The target is a C-GCAxxG-C-C family protein from Oscillospiraceae.

Target sequence: MLEKRCVDYFGQDHNCSMSTFHGGCDEWGVSPCDQTMCVMRGYGGGFGCGNVCGALTGAIAALAAYYIRDPQQRSEAFSQAAAGVVADFKQAFGSEMCADIAPRYKSQGRRCDEVVALTARLMEKYKK

Starting nanobody binder, numbered sequentially along the chain: EVQLVESGGGLVQAGGSLRLSCVASGITISDDIMAWYRQPPGNERDWVATIGSYLTFYADSVKGRFTVSRDNAKNTLYLQMNSLEPEDTATYYCWDLESSIWGQGTLVTVSS

Folding the sequences together gives this model.
């Protein structure tokens, strides 16, 4: 299951962005190279500064990797799926920003496992 | 068909309390992520609170006064609102992740 794959990665040596990306890639039969994983690490912690949540950016990257198999390809299906994921994410947390979301968990001694799990459910909901 | 139906709104004096209900049908809320929003007259819809599997989150403006809970047996989400202020006047909506739908809303008016 996609949710389990993403949360399992988050429990290993993966930040939130790597977790949703890698889990999505595994579920959908996409094989990211090491350089791509390095890129995804850079989006963790809201770009390292509390900006857009890494789980969300990883999800968008996984959807892109699934729908866009050629760098010169445009995909309306990707754009629609991404918009749905972003809209629902924002509705669920009241914000897309790591700086707004992560402290709610950290104040309770938790990591953002629920955010990763929710984002995986959104990836599954919107991927055709 | 998925439906969310809010109820429990009304007129209340400042300092008073109300409990809102959101009854879900067509989905099971026990594993769902659900949120309360409110739309003050003439304004945009504002996030109030979210209930997840681990924690419930609150907007700063309601923290300590509002409490979200759910009753899985009744498939119902609640918003307990205490120490109400005139600024809490709004139409209150529930939302759920699974279906991405909104309820029709229930009006809360807090008089000074």
């Amino acid at each position: 299951m996609l949710e389990k794959r993403c949360v399992d990665y988050f429990g290993q040596d993966h930040n939130c962005s790597m977790s949703t990306f890698h889990g999505g890639c595994d579920e959908w039969g996409v094989s990211p190279c090491d350089q791509t994983m390095c890129v995804m690490r850079g989006y963790g912690g809201g770009f390292g500064c509390g900006n857009v949540c890494g789980a969300l950016t990883g999800a968008i990257a996984a959807l892109a990797a699934y729908y866009i198999r050629d760098p010169q390809q445009r995909s309306e299906a990707f754009s629609q799926a991404a918009a749905g994921v972003v809209a629902d994410f924002k509705q669920a947390f009241g914000s897309e920003m790591c700086a707004d979301i992560a402290p709610r968990y950290k104040s309770q001694g938790r990591r953002c496992d629920e955010v990763v799990a929710l984002t995986a459910r959104l990836m599954e909901k919107y991927k055709k | 068909e998925v439906q969310l139906v809010e109820s429990g709104g009304g007129l209340v004096q400042a300092g008073g309390s109300l409990r809102l209900s959101c009854v879900a049908s067509g989905i099971t809320i026990s594993d769902d992520i659900m949120a309360w929003y409110r739309q003050p007259p003439g304004n945009e819809r504002d996030w109030v609170a979210t209930i997840g599997s681990y924690l419930t989150f609150y907007a700063d403006s309601v923290k300590g006064r509002f409490t979200v809970s759910r009753d899985n047996a009744k498939n119902t989400l609640y918003l307990q609102m205490n120490s109400l202020e005139p600024e809490d006047t709004a139409t209150y909506y529930c939302w759920d992740l699974e279906s991405s739908i909104w309820g029709q809303g229930t009006l809360v008016t807090v008089s000074s």

Every structure and binding outcome here is a computed prediction, with no affinity measurement behind it.

What does L97I, in the binder's CDR3, do to the starting design?

Prediction: The calculation disfavors it. L97 rests against target L118 and L122, and its backbone hydrogen-bonds to target K125. The isoleucine candidate has no reliable modelled placement. Branching closer to the backbone may suit this hydrophobic patch poorly. The starting design stays.

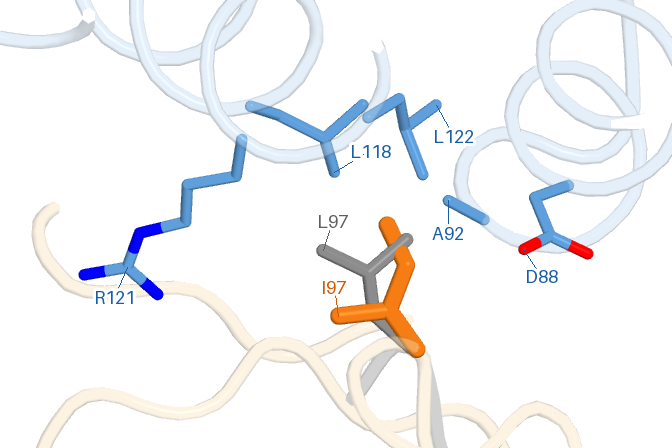
L97I near target L118, R121 and L122, with the old side chain gray, the new one orange and target residues blue. Here and below, any dashes link polar atoms that lie close in one sampled model; the description keeps to bonds found in a majority of the models.

How does the starting design respond to G52V in CDR2?

Prediction: Predicted affinity falls. Binder G52 only grazes target E114, and with valine the binding arrangement becomes uncertain. Adding a side chain might crowd the site or restrict the loop's backbone. Glycine is kept.

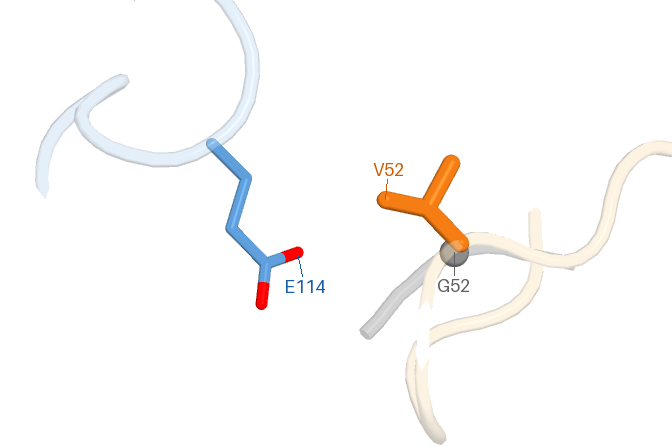
G52V beside target E114.

What happens when the starting design takes L97F?

Prediction: The substitution is expected to hurt. Phenylalanine offers more hydrophobic surface than the leucine lying on target L118 and L122, yet no dependable complex emerges. The contacts leave the cause open, and the starting design stands.

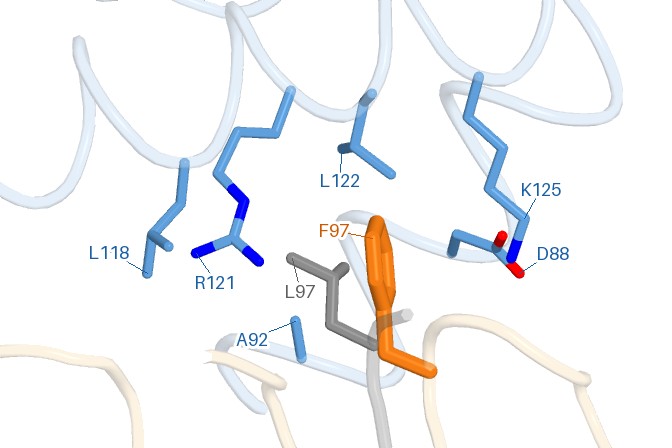
L97F among target A92, L118, R121 and L122.

What is the effect of D31Q in the binder's CDR1?

Prediction: Predicted affinity is about the same. Both aspartate and glutamine hydrogen-bond to target R121 through their backbone, which probably explains why side-chain length and charge matter little. The substitution is not carried forward.

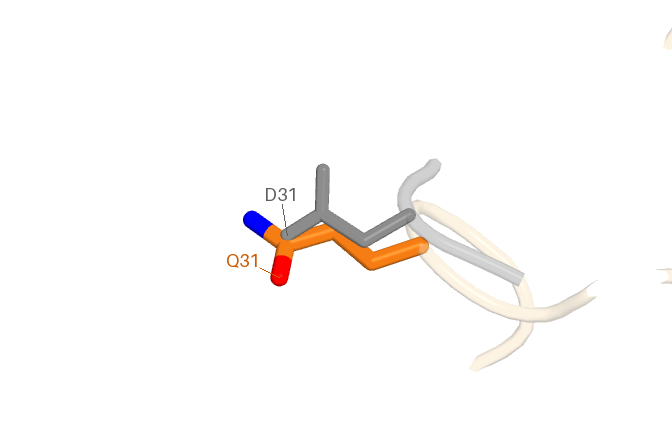
D31Q, with no target residue close enough to be drawn.

How does F57L, in CDR2, compare with the starting design?

Prediction: Predicted affinity rises sharply. Binder F57 lies against target F93, R104 and Y105, and leucine touches the same residues, so the contacts alone do not explain the gain. A smaller, more flexible hydrophobic side chain may settle more easily among the target's rings and the arginine's long stem. This candidate becomes the best design so far.

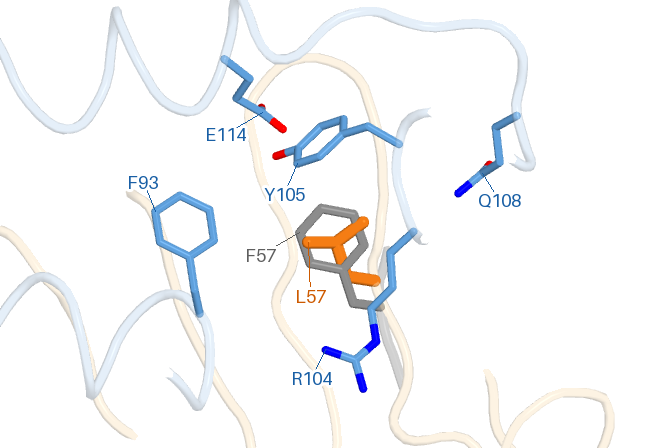
F57L next to target F93, R104 and Y105.

With L57 in place, what do I33V in CDR1, Y54D in CDR2 and L97F in CDR3 do together?

Prediction: They are predicted to strengthen binding. Binder V33 keeps isoleucine's contact with target L118. D54 gives up tyrosine's packing against target E114, retains the backbone hydrogen bond to it, and forms a salt bridge with target R110. F97 preserves leucine's contacts and also reaches target A92 and R121.

Elsewhere, binder T56 gains a backbone hydrogen bond to target Q108, while binder D31 loses its bond to target R121 and binder L57 leaves target F93. No single substitution can take the credit. L97F was disfavored alone in the starting design, so its effect may depend on the surrounding sequence. All three are carried into the best design so far.

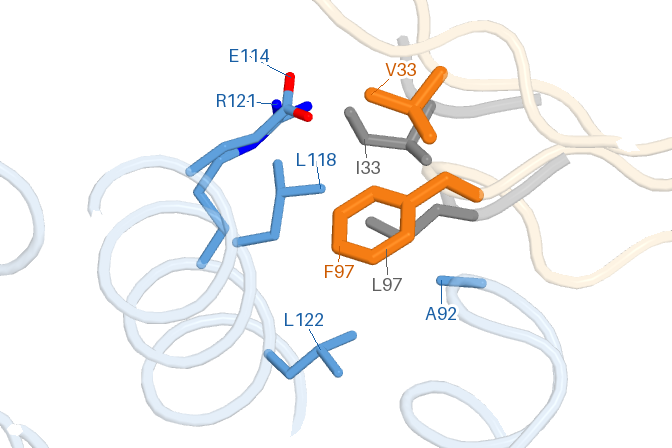
L97F and I33V with target A92, E114, L118, R121 and L122.

What does E98Q, in CDR3, do to the best design so far?

Prediction: The calculation shows little difference. Binder E98 forms a salt bridge with target R121 and a backbone hydrogen bond to target K125. Glutamine keeps only the latter, suggesting that the charge pair contributes little. E98 stays.

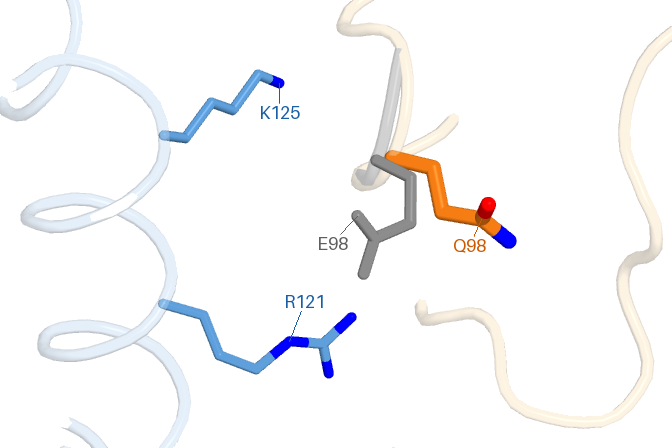
E98Q near target R121 and K125.

How does the best design so far fare with T50V, G52Y and Y58N, all in CDR2?

Prediction: Predicted affinity is much lower. Binder T50 hydrogen-bonds to the backbone of target A92, whereas valine, lacking a hydroxyl, only leans against that residue. Y52 lies against target E114 and L118, where glycine hardly made contact. Binder position 58 just brushes target R104 either way.

Other binder residues shift too. W47 gains a hydrogen bond to the target's A92 backbone, L55 trades target Q108 for E114, and L57 regains target F93. Meanwhile, D54 loses its salt bridge with target R110, and F97 leaves target A92. The lost polar interactions may outweigh the new contacts, but the substitutions cannot be judged separately. None is kept.

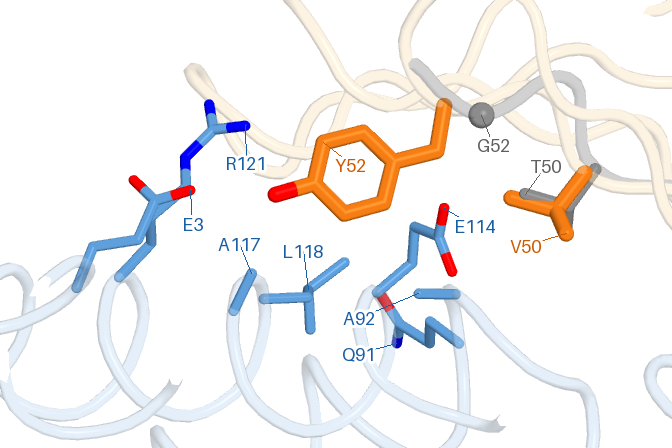
G52Y and T50V with nearby target residues, including A92, E114 and L118.

What follows from D31N in CDR1 of the best design so far?

Prediction: Predicted affinity is essentially unchanged. In this design, neither aspartate nor asparagine stays in contact with the target. As with D31Q, the position seems tolerant of a polar replacement. D31 remains.

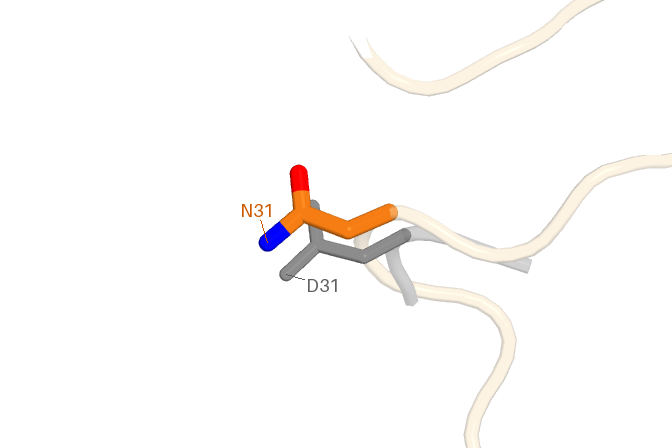
D31N, with no target residue near enough to appear.

How does W95Y, in CDR3, affect the best design so far?

Prediction: It is strongly disfavored by the calculation. Binder W95 spreads across target D88, Q91 and A92, while the tyrosine candidate cannot be placed with confidence. Tyrosine's smaller ring may cover this stretch of helix less well than tryptophan's broad face. W95 is retained.

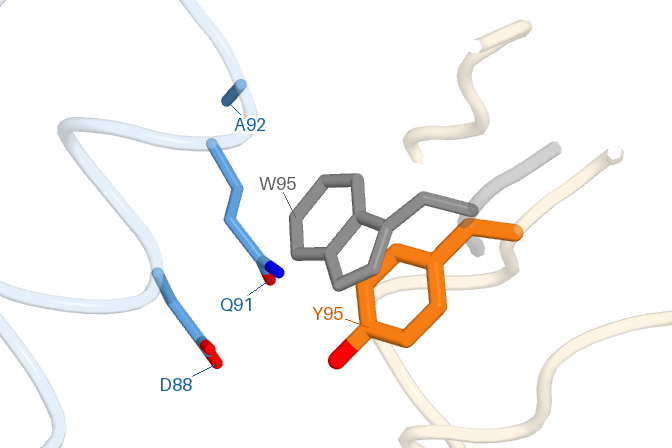
W95Y against target D88, Q91 and A92.

What if the best design so far takes A35L in CDR1?

Prediction: Predicted affinity falls steeply. Binder A35 makes only slight contact with target Q91, and leucine leaves the complex without a trustworthy model. There may be too little room for a larger side chain, so a light contact need not mean free space. Alanine stays.

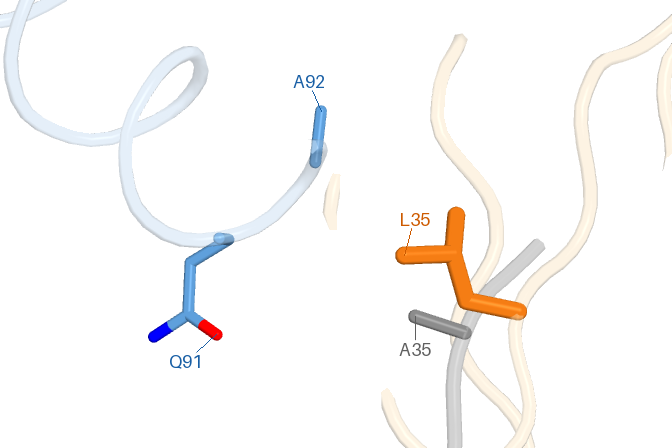
A35L near target Q91 and A92.

What is the result of L57Y in CDR2 of the best design so far?

Prediction: It is predicted to weaken binding greatly. Binder L57 nestles against target R104 and Y105, but tyrosine yields no convincing bound arrangement. Together with the gain from F57L, this suggests that the site accommodates leucine more readily than a rigid aromatic ring. L57 is kept.

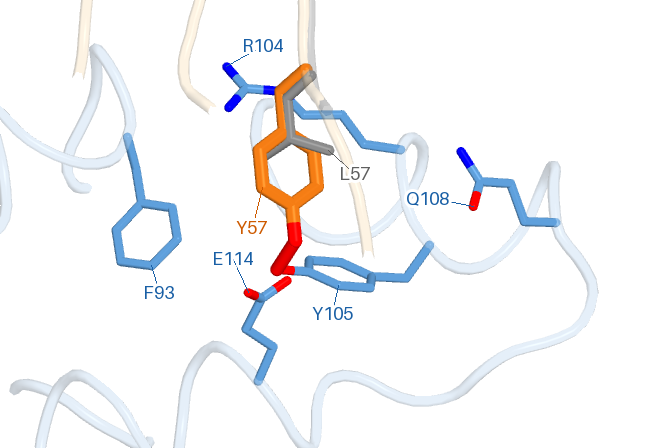
L57Y among target F93, R104, Y105 and Q108.

How does E98F, in CDR3, compare with the best design so far?

Prediction: Predicted affinity is lower. Phenylalanine keeps the backbone hydrogen bond to target K125 but loses the salt bridge with target R121. Glutamine lost that bridge without an evident penalty, so the cause more likely involves placing a bulky nonpolar ring in charged surroundings. Binder D54 also ends up near target E114, where the like charges could repel. E98 is retained.

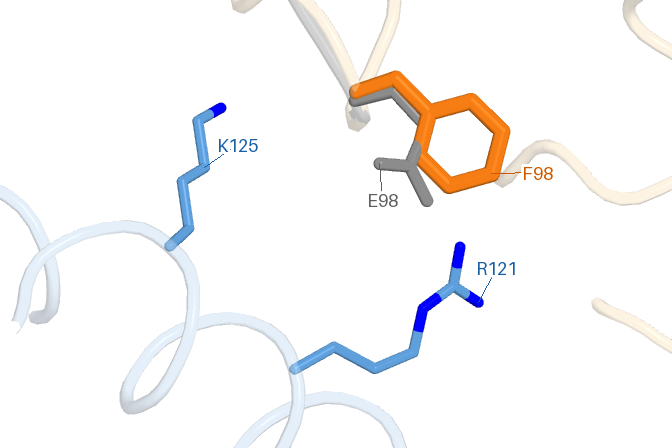
E98F beside target R121 and K125.

What do V33I, D54S and F97L, spread over the binder's CDRs, do to the best design so far?

Prediction: The combination is expected to hurt. Binder I33 touches target L118 as valine did. S54 hydrogen-bonds to target E114 but lacks the salt bridge with target R110. L97 keeps target L118, L122 and the backbone bond to K125, yet no longer reaches A92 or R121.

Binder D31 recovers its backbone bond to target R121 and binder L57 returns to target F93, while binder E98 loses its backbone bond to target K125. The result fits a benefit from V33, D54 and F97 as a group, without showing which matters most. That group stays.

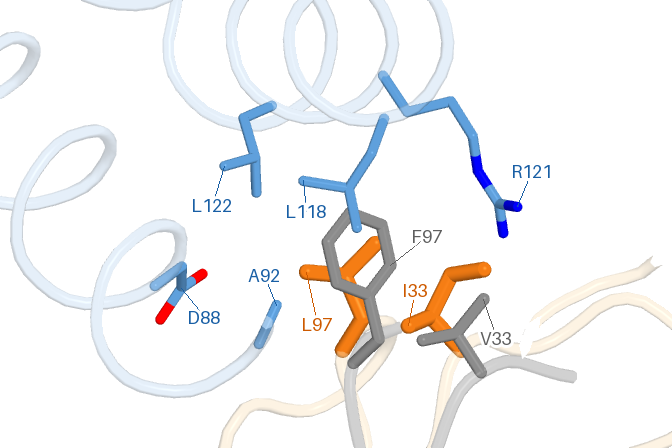
F97L and V33I with target A92, L118, R121 and L122.

What happens to the best design so far with L57F in CDR2 plus E98N and S100K in CDR3?

Prediction: Predicted affinity drops a long way, and the binder's position on the target becomes uncertain. L57F undoes the favored substitution beside target R104 and Y105. E98N removes the charge paired with target R121. S100K replaces a small residue that hydrogen-bonds to target D88, K125 and Y126 with a long, positive one that K125 could repel. Their separate effects are unknown, and none is adopted.

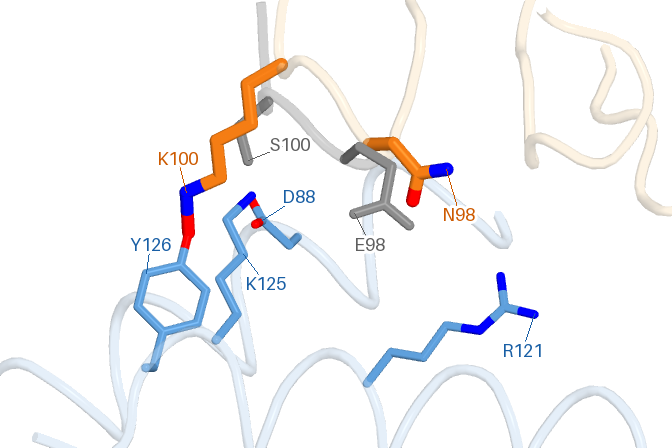
S100K and E98N near target D88, R121, K125 and Y126.

How does the best design so far respond to V33M, G52H and W95H, one in each CDR?

Prediction: The calculation heavily disfavors this candidate and finds no reliable way to seat it. Methionine lengthens the binder side chain facing target L118. Histidine adds bulk at binder position 52, near target E114, and shrinks the ring at binder position 95, over target D88, Q91 and A92. The latter two substitutions echo the disfavored G52V and W95Y, though neither is isolated here. The best design so far stands.

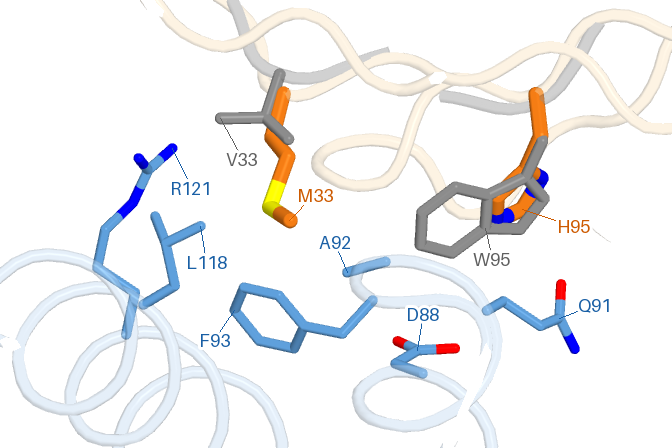
V33M and W95H, laid onto the earlier design's pose, near target D88, Q91, A92 and L118.

The best design overall carries I33V, Y54D, F57L and L97F. Its predicted affinity is much higher than the starting design's, and its interface is modelled with moderate confidence.

Final sequence: EVQLVESGGGLVQAGGSLRLSCVASGITISDDVMAWYRQPPGNERDWVATIGSDLTLYADSVKGRFTVSRDNAKNTLYLQMNSLEPEDTATYYCWDFESSIWGQGTLVTVSS

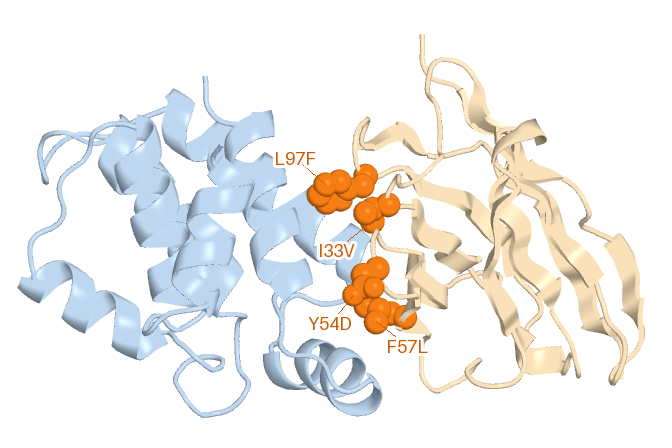
The whole final complex, with the target pale blue, the binder pale orange and side chains that differ from the start as orange spheres.

Against this largely helical site, the predictions most clearly favor leucine at binder position 57, beside target R104 and Y105, and tryptophan at binder position 95, across target D88, Q91 and A92. They also favor, as a group, valine at binder position 33 and phenylalanine at 97 on the hydrophobic patch around target L118, with aspartate at 54 opposite target R110.

The modelled interface also draws on small hydroxyl side chains, though these were not varied alone: binder T50 bonds to the target's A92 backbone, S53 to target E114, and S100 to target D88, K125 and Y126. Binder Y37 and W102 meet target Q91, W47 covers target F93, G94 and R104, and L55 lies against target Y105, Q108 and R110.

The predictions tolerate glutamine or asparagine at binder position 31 and glutamine at 98. They favor keeping binder A35 and G52 small, and avoiding aromatic rings at 57, a smaller ring at 95, isoleucine at 97 and phenylalanine at 98.